# A nanobody against a mycobacterial DUF4352 protein

The surface this nanobody covers is a patch of beta strands and adjoining loops, with both hydrophobic and acidic side chains, on a DUF4352 domain-containing protein from Mycobacteriaceae.

Target sequence: MQITGAFIAIHAEIVDQKLNVTGGVLDWISVPKVGSVDDAGNPIGGLFYLVTLMQAGPDDQQKPCRMKLELARHDQTVETLAEGEITFDGDTGENRFWVMPFVMQAERQGRMVLINSIEGGGFVSIPVDVRFS

Starting nanobody: QVQLVESGGGLVQAGGSLRLSCAASGFTFNVFFMYWYRQAPGKEREWVAAIILNSGYKEYADSVKGRFTISRDNAKNTVYLQMNSLKPEDTAVYYCYVQGVRSYWGQGTQVTVSA

Predicted starting complex, target first:
Amino acid sequence: MQITGAFIAIHAEIVDQKLNVTGGVLDWISVPKVGSVDDAGNPIGGLFYLVTLMQAGPDDQQKPCRMKLELARHDQTVETLAEGEITFDGDTGENRFWVMPFVMQAERQGRMVLINSIEGGGFVSIPVDVRFS
Amino acid sequence: QVQLVESGGGLVQAGGSLRLSCAASGFTFNVFFMYWYRQAPGKEREWVAAIILNSGYKEYADSVKGRFTISRDNAKNTVYLQMNSLKPEDTAVYYCYVQGVRSYWGQGTQVTVSA
Repeated sequence: MQITGAFIAIHAEIVDQKLNVTGGVLDWISVPKVGSVDDAGNPIGGLFYLVTLMQAGPDDQQKPCRMKLELARHDQTVETLAEGEITFDGDTGENRFWVMPFVMQAERQGRMVLINSIEGGGFVSIPVDVRFS
Repeated sequence: QVQLVESGGGLVQAGGSLRLSCAASGFTFNVFFMYWYRQAPGKEREWVAAIILNSGYKEYADSVKGRFTISRDNAKNTVYLQMNSLKPEDTAVYYCYVQGVRSYWGQGTQVTVSA
């Protein structure tokens, strides 16, 4: 399984097993500052959608596909934002995609890098300009 | 095979409460959203609420904030929608929905709110 592309969007949904994207290919995002809470004291985060585009090889049927989304900050610290295993079932073809929601806060504004990777299938770096909401 | 089964719908007076359940089976992913949507007669389906299954992060449509609460029981693979202070405008078929590599819809459960 190989990543052929990845991007983040305001929203993404699957309609009739096809991908629909709203506000795709973001180069800047507005997120709450770390520690932000609502009136009830619940943590607030910025909600975004990762879209991962993939191409299956001959041996990729029924195999687990482990995926990560990581955040590399300017101070070189790395945080895992999301991870999971996928098995593509049944009638899935060679052109595949994954829609994954993730939630983000930031301590600082500025340039950061999102890293979307598949175990044994490469990675895509998604630079973003992070601003406070 | 992914299956989503809603239950808990019914007839209730305005100002009343209902709790919907969505029992999920046939998938092993633990990083997906589970969603509630609704569709009133003659209208497009609209999003109501969502929960990220691994973190518990929740979001609500503006029209239901403060009245509806989404929650989950991971041991039972079940998501709930607690609907309080119901209005006639909340009358709809409520659908459970999951997406990741494919999308799956439940069959829906009818909620009817009488004046």

Numbering runs sequentially along each chain, without an antibody scheme. Every structure and outcome here comes from computation, and nothing is measured experimentally.

At the outset, the binder's CDR1 loop lies against target Gly84, Trp98 and Pro101, CDR2 reaches target Val103, and CDR3 runs between target Ile14 and Phe88. Each mutant is built from, and compared with, the best design so far, called the working design.

## Ser103 to Glu

How does Ser103 to Glu alter the way the binder recognises the target? Predicted recognition improves, and this mutant becomes the working design.

In CDR3, serine packs on target Ile14 and hydrogen-bonds to its backbone. Glutamate keeps the packing, adds target Val15, and bonds to the backbone of target Asp16 instead. Its longer reach apparently outweighs the cost of approaching that aspartate's negative charge.

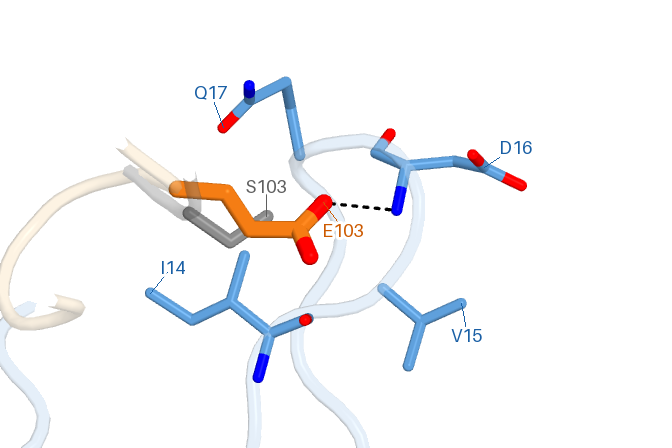
Ser103 to Glu, with the old side chain gray, the new one orange, and target Ile14, Val15, Asp16 and Gln17 blue. Dashes in these pictures mark polar contacts in a single prediction; the text counts only contacts that most of the models share.

## Val31 to Phe and Val101 to Leu

Say we put Val31 to Phe and Val101 to Leu into the binder: gain, loss or no real change? A predicted loss of binding.

In CDR1, Phe31 trades target Gly84 for Ala82 while keeping Glu83. In CDR3, Leu101 retains valine's hydrophobic partners, target Ile86, Phe88 and Trp98, and adds Met54. These contacts do not explain the loss, and neither mutation can be singled out.

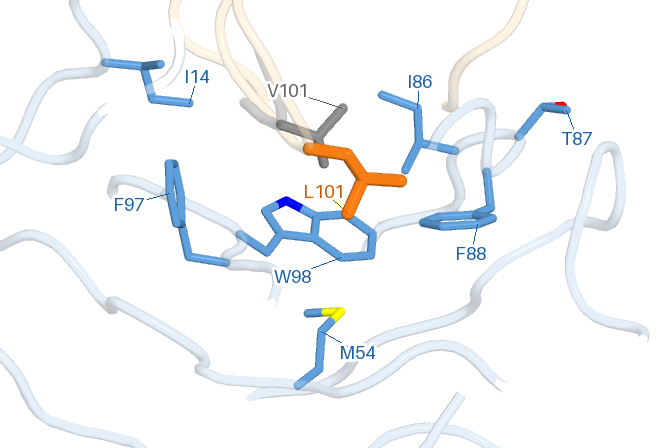
Val101 to Leu, with target Met54, Ile86, Phe88 and Trp98.

## Phe32 to Tyr

What does Phe32 to Tyr do to affinity for the target? It lowers the predicted affinity.

This CDR1 phenylalanine rests on target Ile86 and Trp98, whereas tyrosine only grazes Trp98. Binder Val31 also loses target Glu83. The added hydroxyl may be hard to accommodate against such nonpolar neighbours.

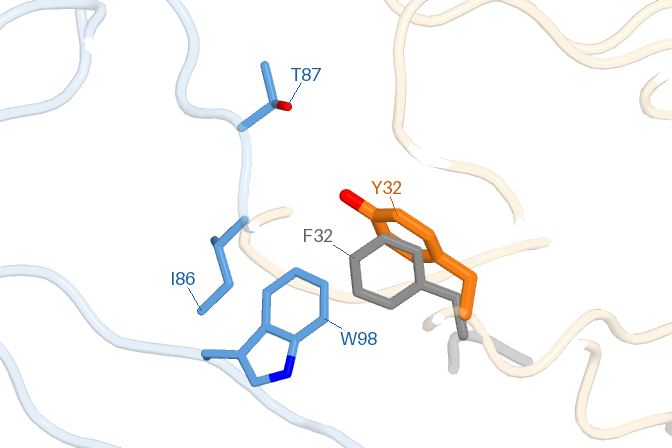
Phe32 to Tyr, with target Ile86 and Trp98.

## Tyr57 to Arg

In the model, does Tyr57 to Arg tighten or loosen the complex? It loosens it.

The CDR2 tyrosine lies on target Leu47 and Val103. Arginine gives up both for a hydrogen bond to the backbone of target Gly45, probably a poor exchange for a ring covering hydrophobic surface.

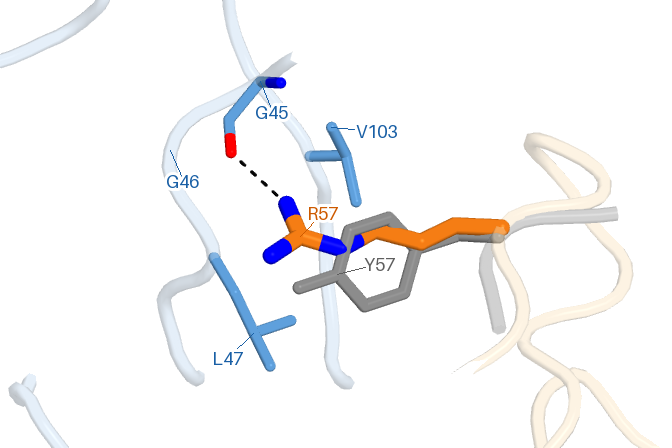
Tyr57 to Arg, with target Gly45, Leu47 and Val103.

## Asn30 to Tyr

What does Asn30 to Tyr do to the strength of the complex? Nothing notable is predicted, so the working design keeps asparagine.

Either side chain merely brushes target Glu83. This CDR1 position seems too peripheral for a larger ring to find useful contacts.

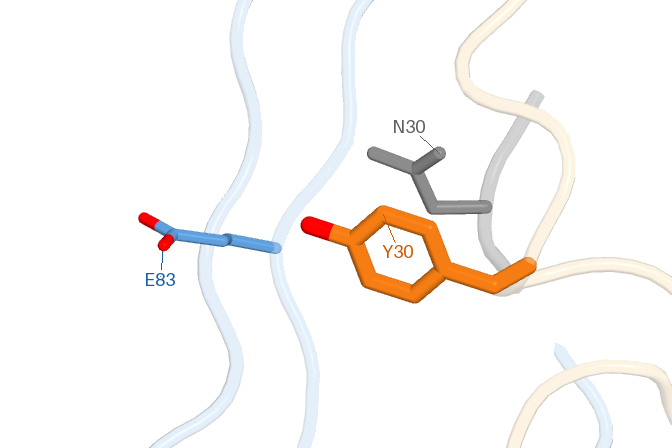
Asn30 to Tyr, with target Glu83.

## Glu103 to Arg

How does Glu103 to Arg affect recognition of the target? Predicted recognition worsens sharply.

Glutamate packs on target Ile14 and Val15 and bonds to the backbone of Asp16. A positive charge might seem attractive beside that aspartate, yet the mutant cannot be placed reliably on the target. One possibility is that the site needs a hydrogen-bond acceptor, which serine and glutamate supply and arginine's side chain does not.

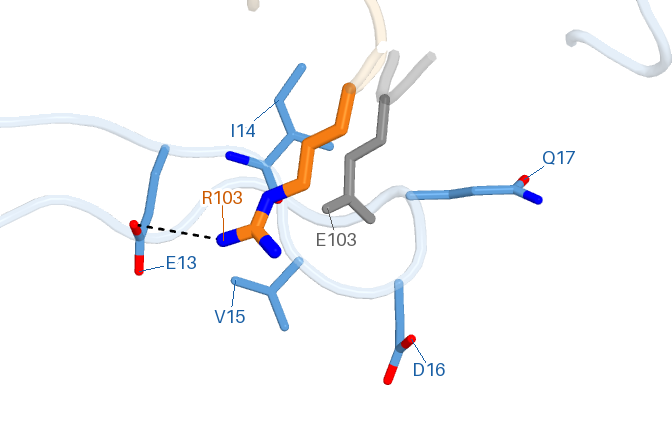
Glu103 to Arg, with target Ile14, Val15 and Asp16.

## Val101 to Tyr

Suppose we introduce Val101 to Tyr: is binding gained, lost or unchanged? The model predicts a large loss.

Valine nestles among target Ile86, Phe88 and Trp98. With tyrosine, no dependable binding arrangement emerges, so new contacts cannot be read. A large, polar-tipped ring plausibly fits this hydrophobic cluster badly.

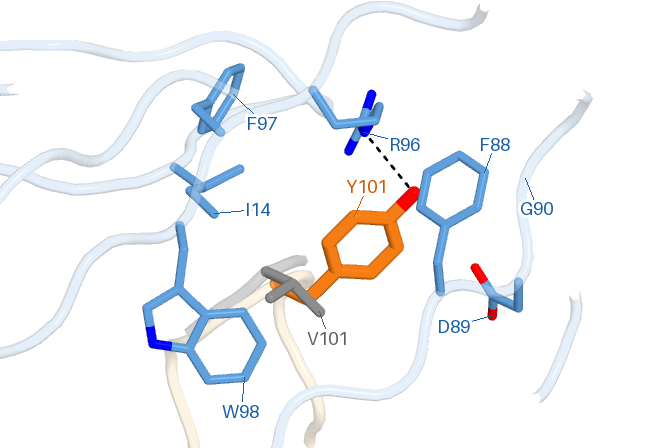
Val101 to Tyr, with target Phe88 and Trp98.

## Asn30 to Ile and Arg102 to Pro

What do Asn30 to Ile and Arg102 to Pro do to affinity? Predicted affinity drops steeply.

Asn30 has little contact to lose, but Arg102, in CDR3, packs on target Gln17 and forms a salt bridge with target Asp89. The mutant's position on the target is uncertain. Proline removes the charge and constrains the backbone, making it the likelier cause, although the pairing prevents proof.

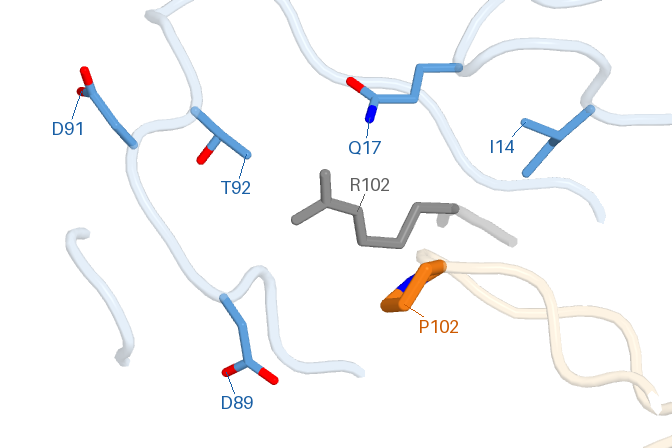
Arg102 to Pro, with target Gln17, Asp89 and Asp91.

## Gln99 to Asn and Val101 to Glu

Do Gln99 to Asn and Val101 to Glu tighten or loosen the modelled complex? They loosen it.

In CDR3, the shorter Asn99 keeps its packing and hydrogen bond with target Ile14 but loses Glu13. Glu101 stays against target Phe88 and Trp98 but loses Ile86. A charge among hydrophobic residues is probably costly, though both mutations could contribute.

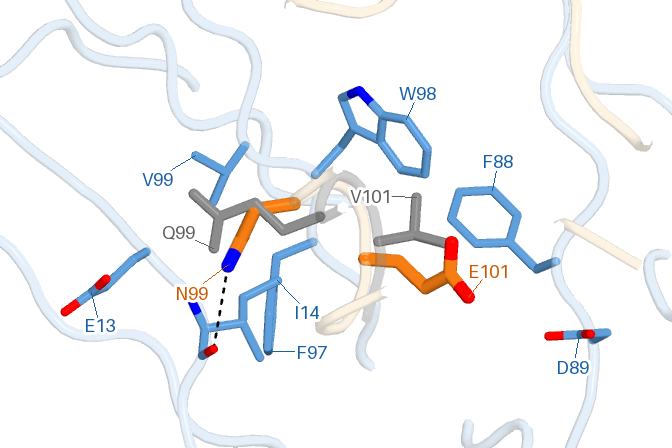
Val101 to Glu and Gln99 to Asn, with target Glu13, Ile14, Phe88 and Trp98.

## Phe27 to Tyr, Val31 to Gly and Gly100 to Leu

What do Phe27 to Tyr, Val31 to Gly and Gly100 to Leu do to the strength of the complex? They strengthen it in the prediction, and all three enter the working design.

In CDR3, Leu100 keeps glycine's backbone hydrogen bond with target Val99 and adds packing on target Ile86 and Trp98, which binder Phe32 relinquishes. In CDR1, Tyr27 touches Ile86 as phenylalanine did. Gly31 gives up valine's packing on target Glu83 and Gly84, and binder Phe29 now covers both, along with Ala82.

The leucine may fill hydrophobic space while the glycine makes room for Phe29, but the credit belongs to the set.

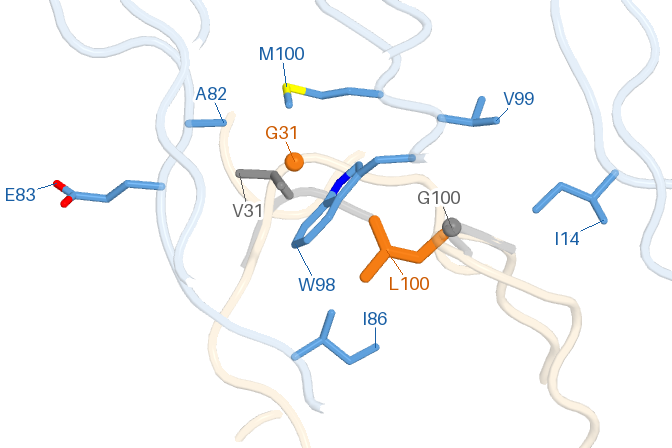
Gly100 to Leu and Val31 to Gly, with target Glu83, Ile86, Trp98 and Val99.

## Thr28 to Arg, Phe29 to Tyr and Asn54 to Asp

How do Thr28 to Arg, Phe29 to Tyr and Asn54 to Asp change recognition? It worsens in the model.

Arg28 swaps threonine's side-chain bond to the backbone of target Glu85 for a salt bridge with that residue. Tyr29 hydrogen-bonds to target Arg66 but leaves Ala82, Trp98 and Met100, on which phenylalanine packs. In CDR2, Asp54 loses asparagine's bond to the backbone of target Leu81. The new polar contacts apparently fail to repay these combined losses.

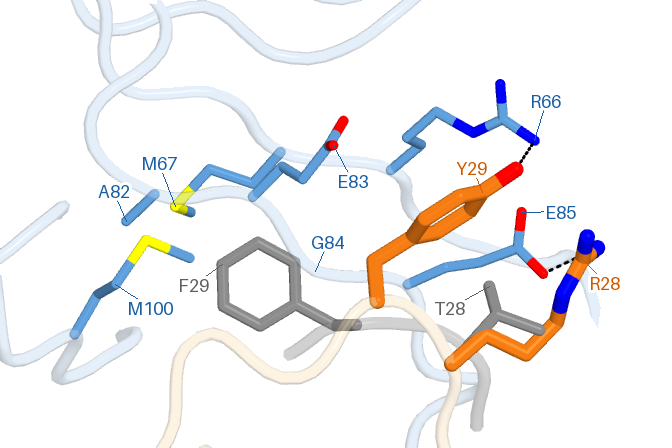
Phe29 to Tyr and Thr28 to Arg, with target Arg66, Ala82, Glu85 and Met100.

## Tyr27 to Phe and Arg102 to Gly

Say we make Tyr27 to Phe and Arg102 to Gly: does binding gain, lose or hold steady? The expected result is a heavy loss.

Phe27 slips off target Ile86, and neighbouring binder Thr28 and Phe29 shed contacts too. Gly102 has no side chain to pair with target Asp89 or pack on Gln17. The missing salt bridge is a reasonable suspect, but both loops are disturbed.

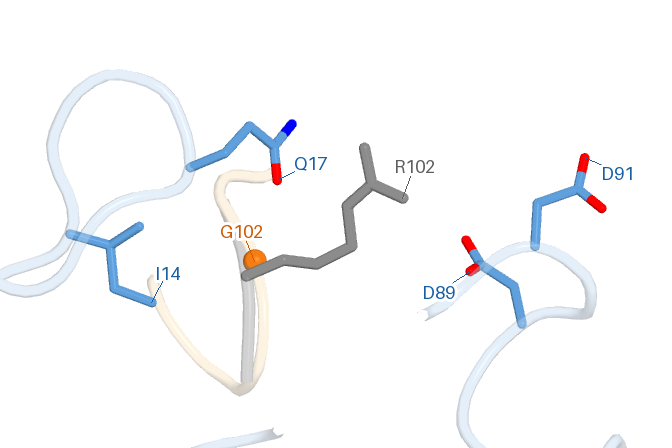
Arg102 to Gly, with target Gln17 and Asp89.

## Phe33 to Ile

What happens to affinity with Phe33 to Ile? It is predicted to fall a long way.

The CDR1 phenylalanine packs on target Leu47 and Pro101. Isoleucine keeps the proline but trades Leu47 for Tyr49, while binder Leu100 loses target Trp98. Hydrophobicity alone seems insufficient here, and the flat ring may help seat the neighbouring loop.

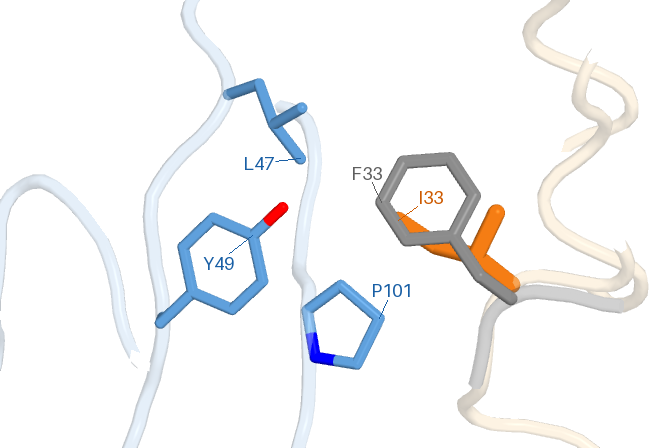
Phe33 to Ile, with target Leu47, Tyr49 and Pro101.

## Gly31 to Ala and Gln99 to Asn

In the model, do Gly31 to Ala and Gln99 to Asn tighten or loosen the complex? They tighten it, and both join the working design.

Alanine's methyl group packs on target Met100, which glycine only skims. Asn99 preserves glutamine's contacts with target Glu13 and Ile14. Binder Phe29 and Arg102 gain hydrogen bonds to the backbone of target Glu85 and Asp89, respectively, suggesting better-seated loops.

Asn99 also appears in the earlier unfavourable pairing with Glu101, so a mutation cannot be judged solely by its group's outcome.

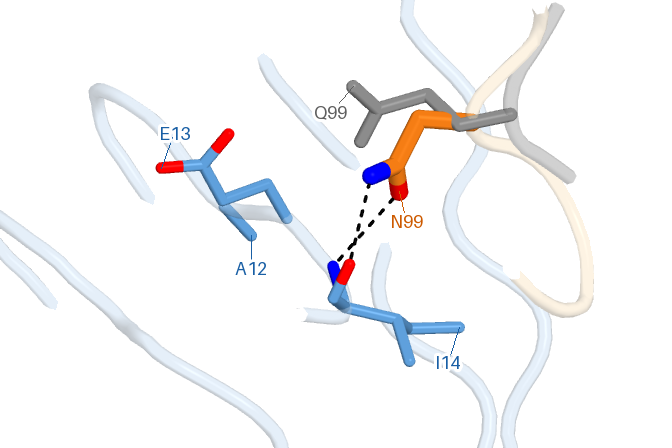
Gln99 to Asn, with target Ala12, Glu13 and Ile14.

## Val101 to Asp

How does Val101 to Asp affect the strength of the complex? It weakens the modelled complex.

Like glutamate, aspartate keeps target Phe88 and Trp98 but loses Ile86. Binder Val2 and Tyr27 lose Ile86 as well. Made alone, this mutation supports the inference that the hydrophobic cluster disfavours a negative charge.

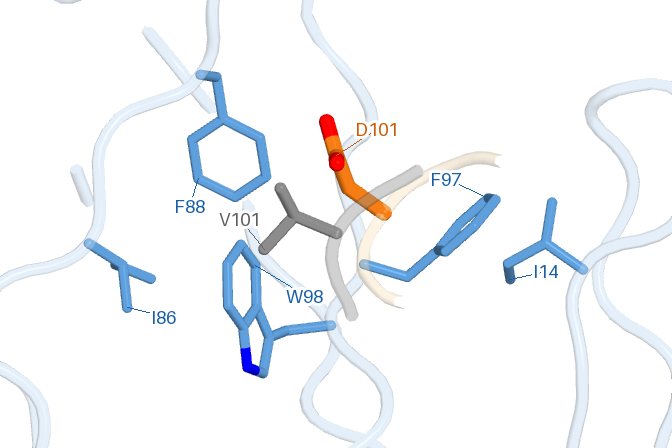
Val101 to Asp, with target Ile86, Phe88 and Trp98.

## Thr28 to Asn and Arg102 to Phe

How do Thr28 to Asn and Arg102 to Phe alter recognition? Computed recognition becomes much worse.

Asn28 keeps the backbone pairing with target Glu85 but loses threonine's side-chain bond. Phe102 rests on target Thr92, forfeiting both the salt bridge and the hydrogen bond to Asp89. All three mutants lacking Arg102 fare very poorly, which suggests it matters, although each carries a second mutation.

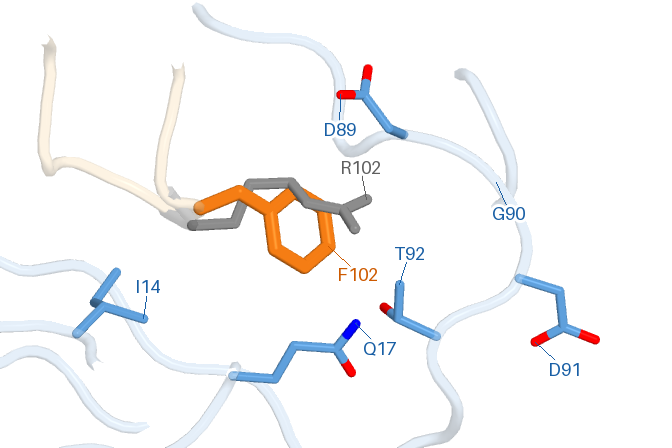
Arg102 to Phe, with target Asp89 and Thr92.

## What this target wants from a binder

The best design carries Phe27 to Tyr, Val31 to Ala, Gln99 to Asn, Gly100 to Leu and Ser103 to Glu. Its interface is confidently modelled, and its predicted binding is far better than the starting nanobody's.

Final nanobody: QVQLVESGGGLVQAGGSLRLSCAASGYTFNAFFMYWYRQAPGKEREWVAAIILNSGYKEYADSVKGRFTISRDNAKNTVYLQMNSLKPEDTAVYYCYVNLVREYWGQGTQVTVSA

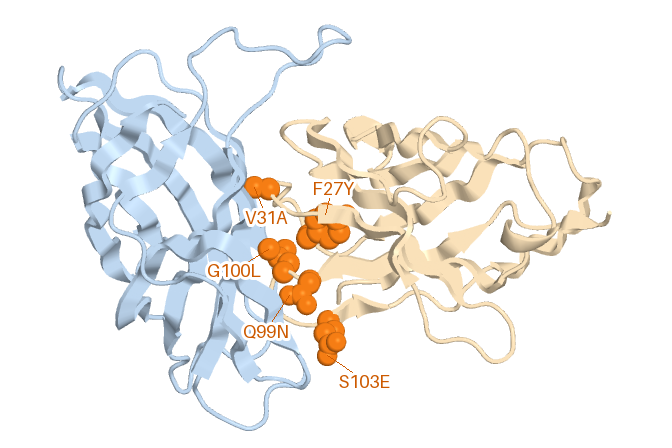
The whole final complex, with the target pale blue, the binder pale orange, and side chains that differ from the start as orange spheres.

The predictions favour hydrophobic side chains of the right shape at the centre. Binder Leu100 and a compact Val101 cover target Ile86 and Trp98, while Phe29, beside a small Ala31, reaches target Met100. Aromatic rings at binder positions 33 and 57 suit the patch around target Leu47.

Around this core, they favour polar groups that engage the target's backbone: binder Thr28 at Glu85, Asn99 at Ile14, Glu103 at Asp16, and Arg102 at Asp89, where it also forms a salt bridge.

They disfavour an acid or a bulky ring at binder position 101, tyrosine at 32, isoleucine at 33, arginine at 57 or 103, and probably any loss of Arg102. Even beside acidic target residues, the modelled preference seems to follow fit and hydrogen bonding more than opposite charge alone.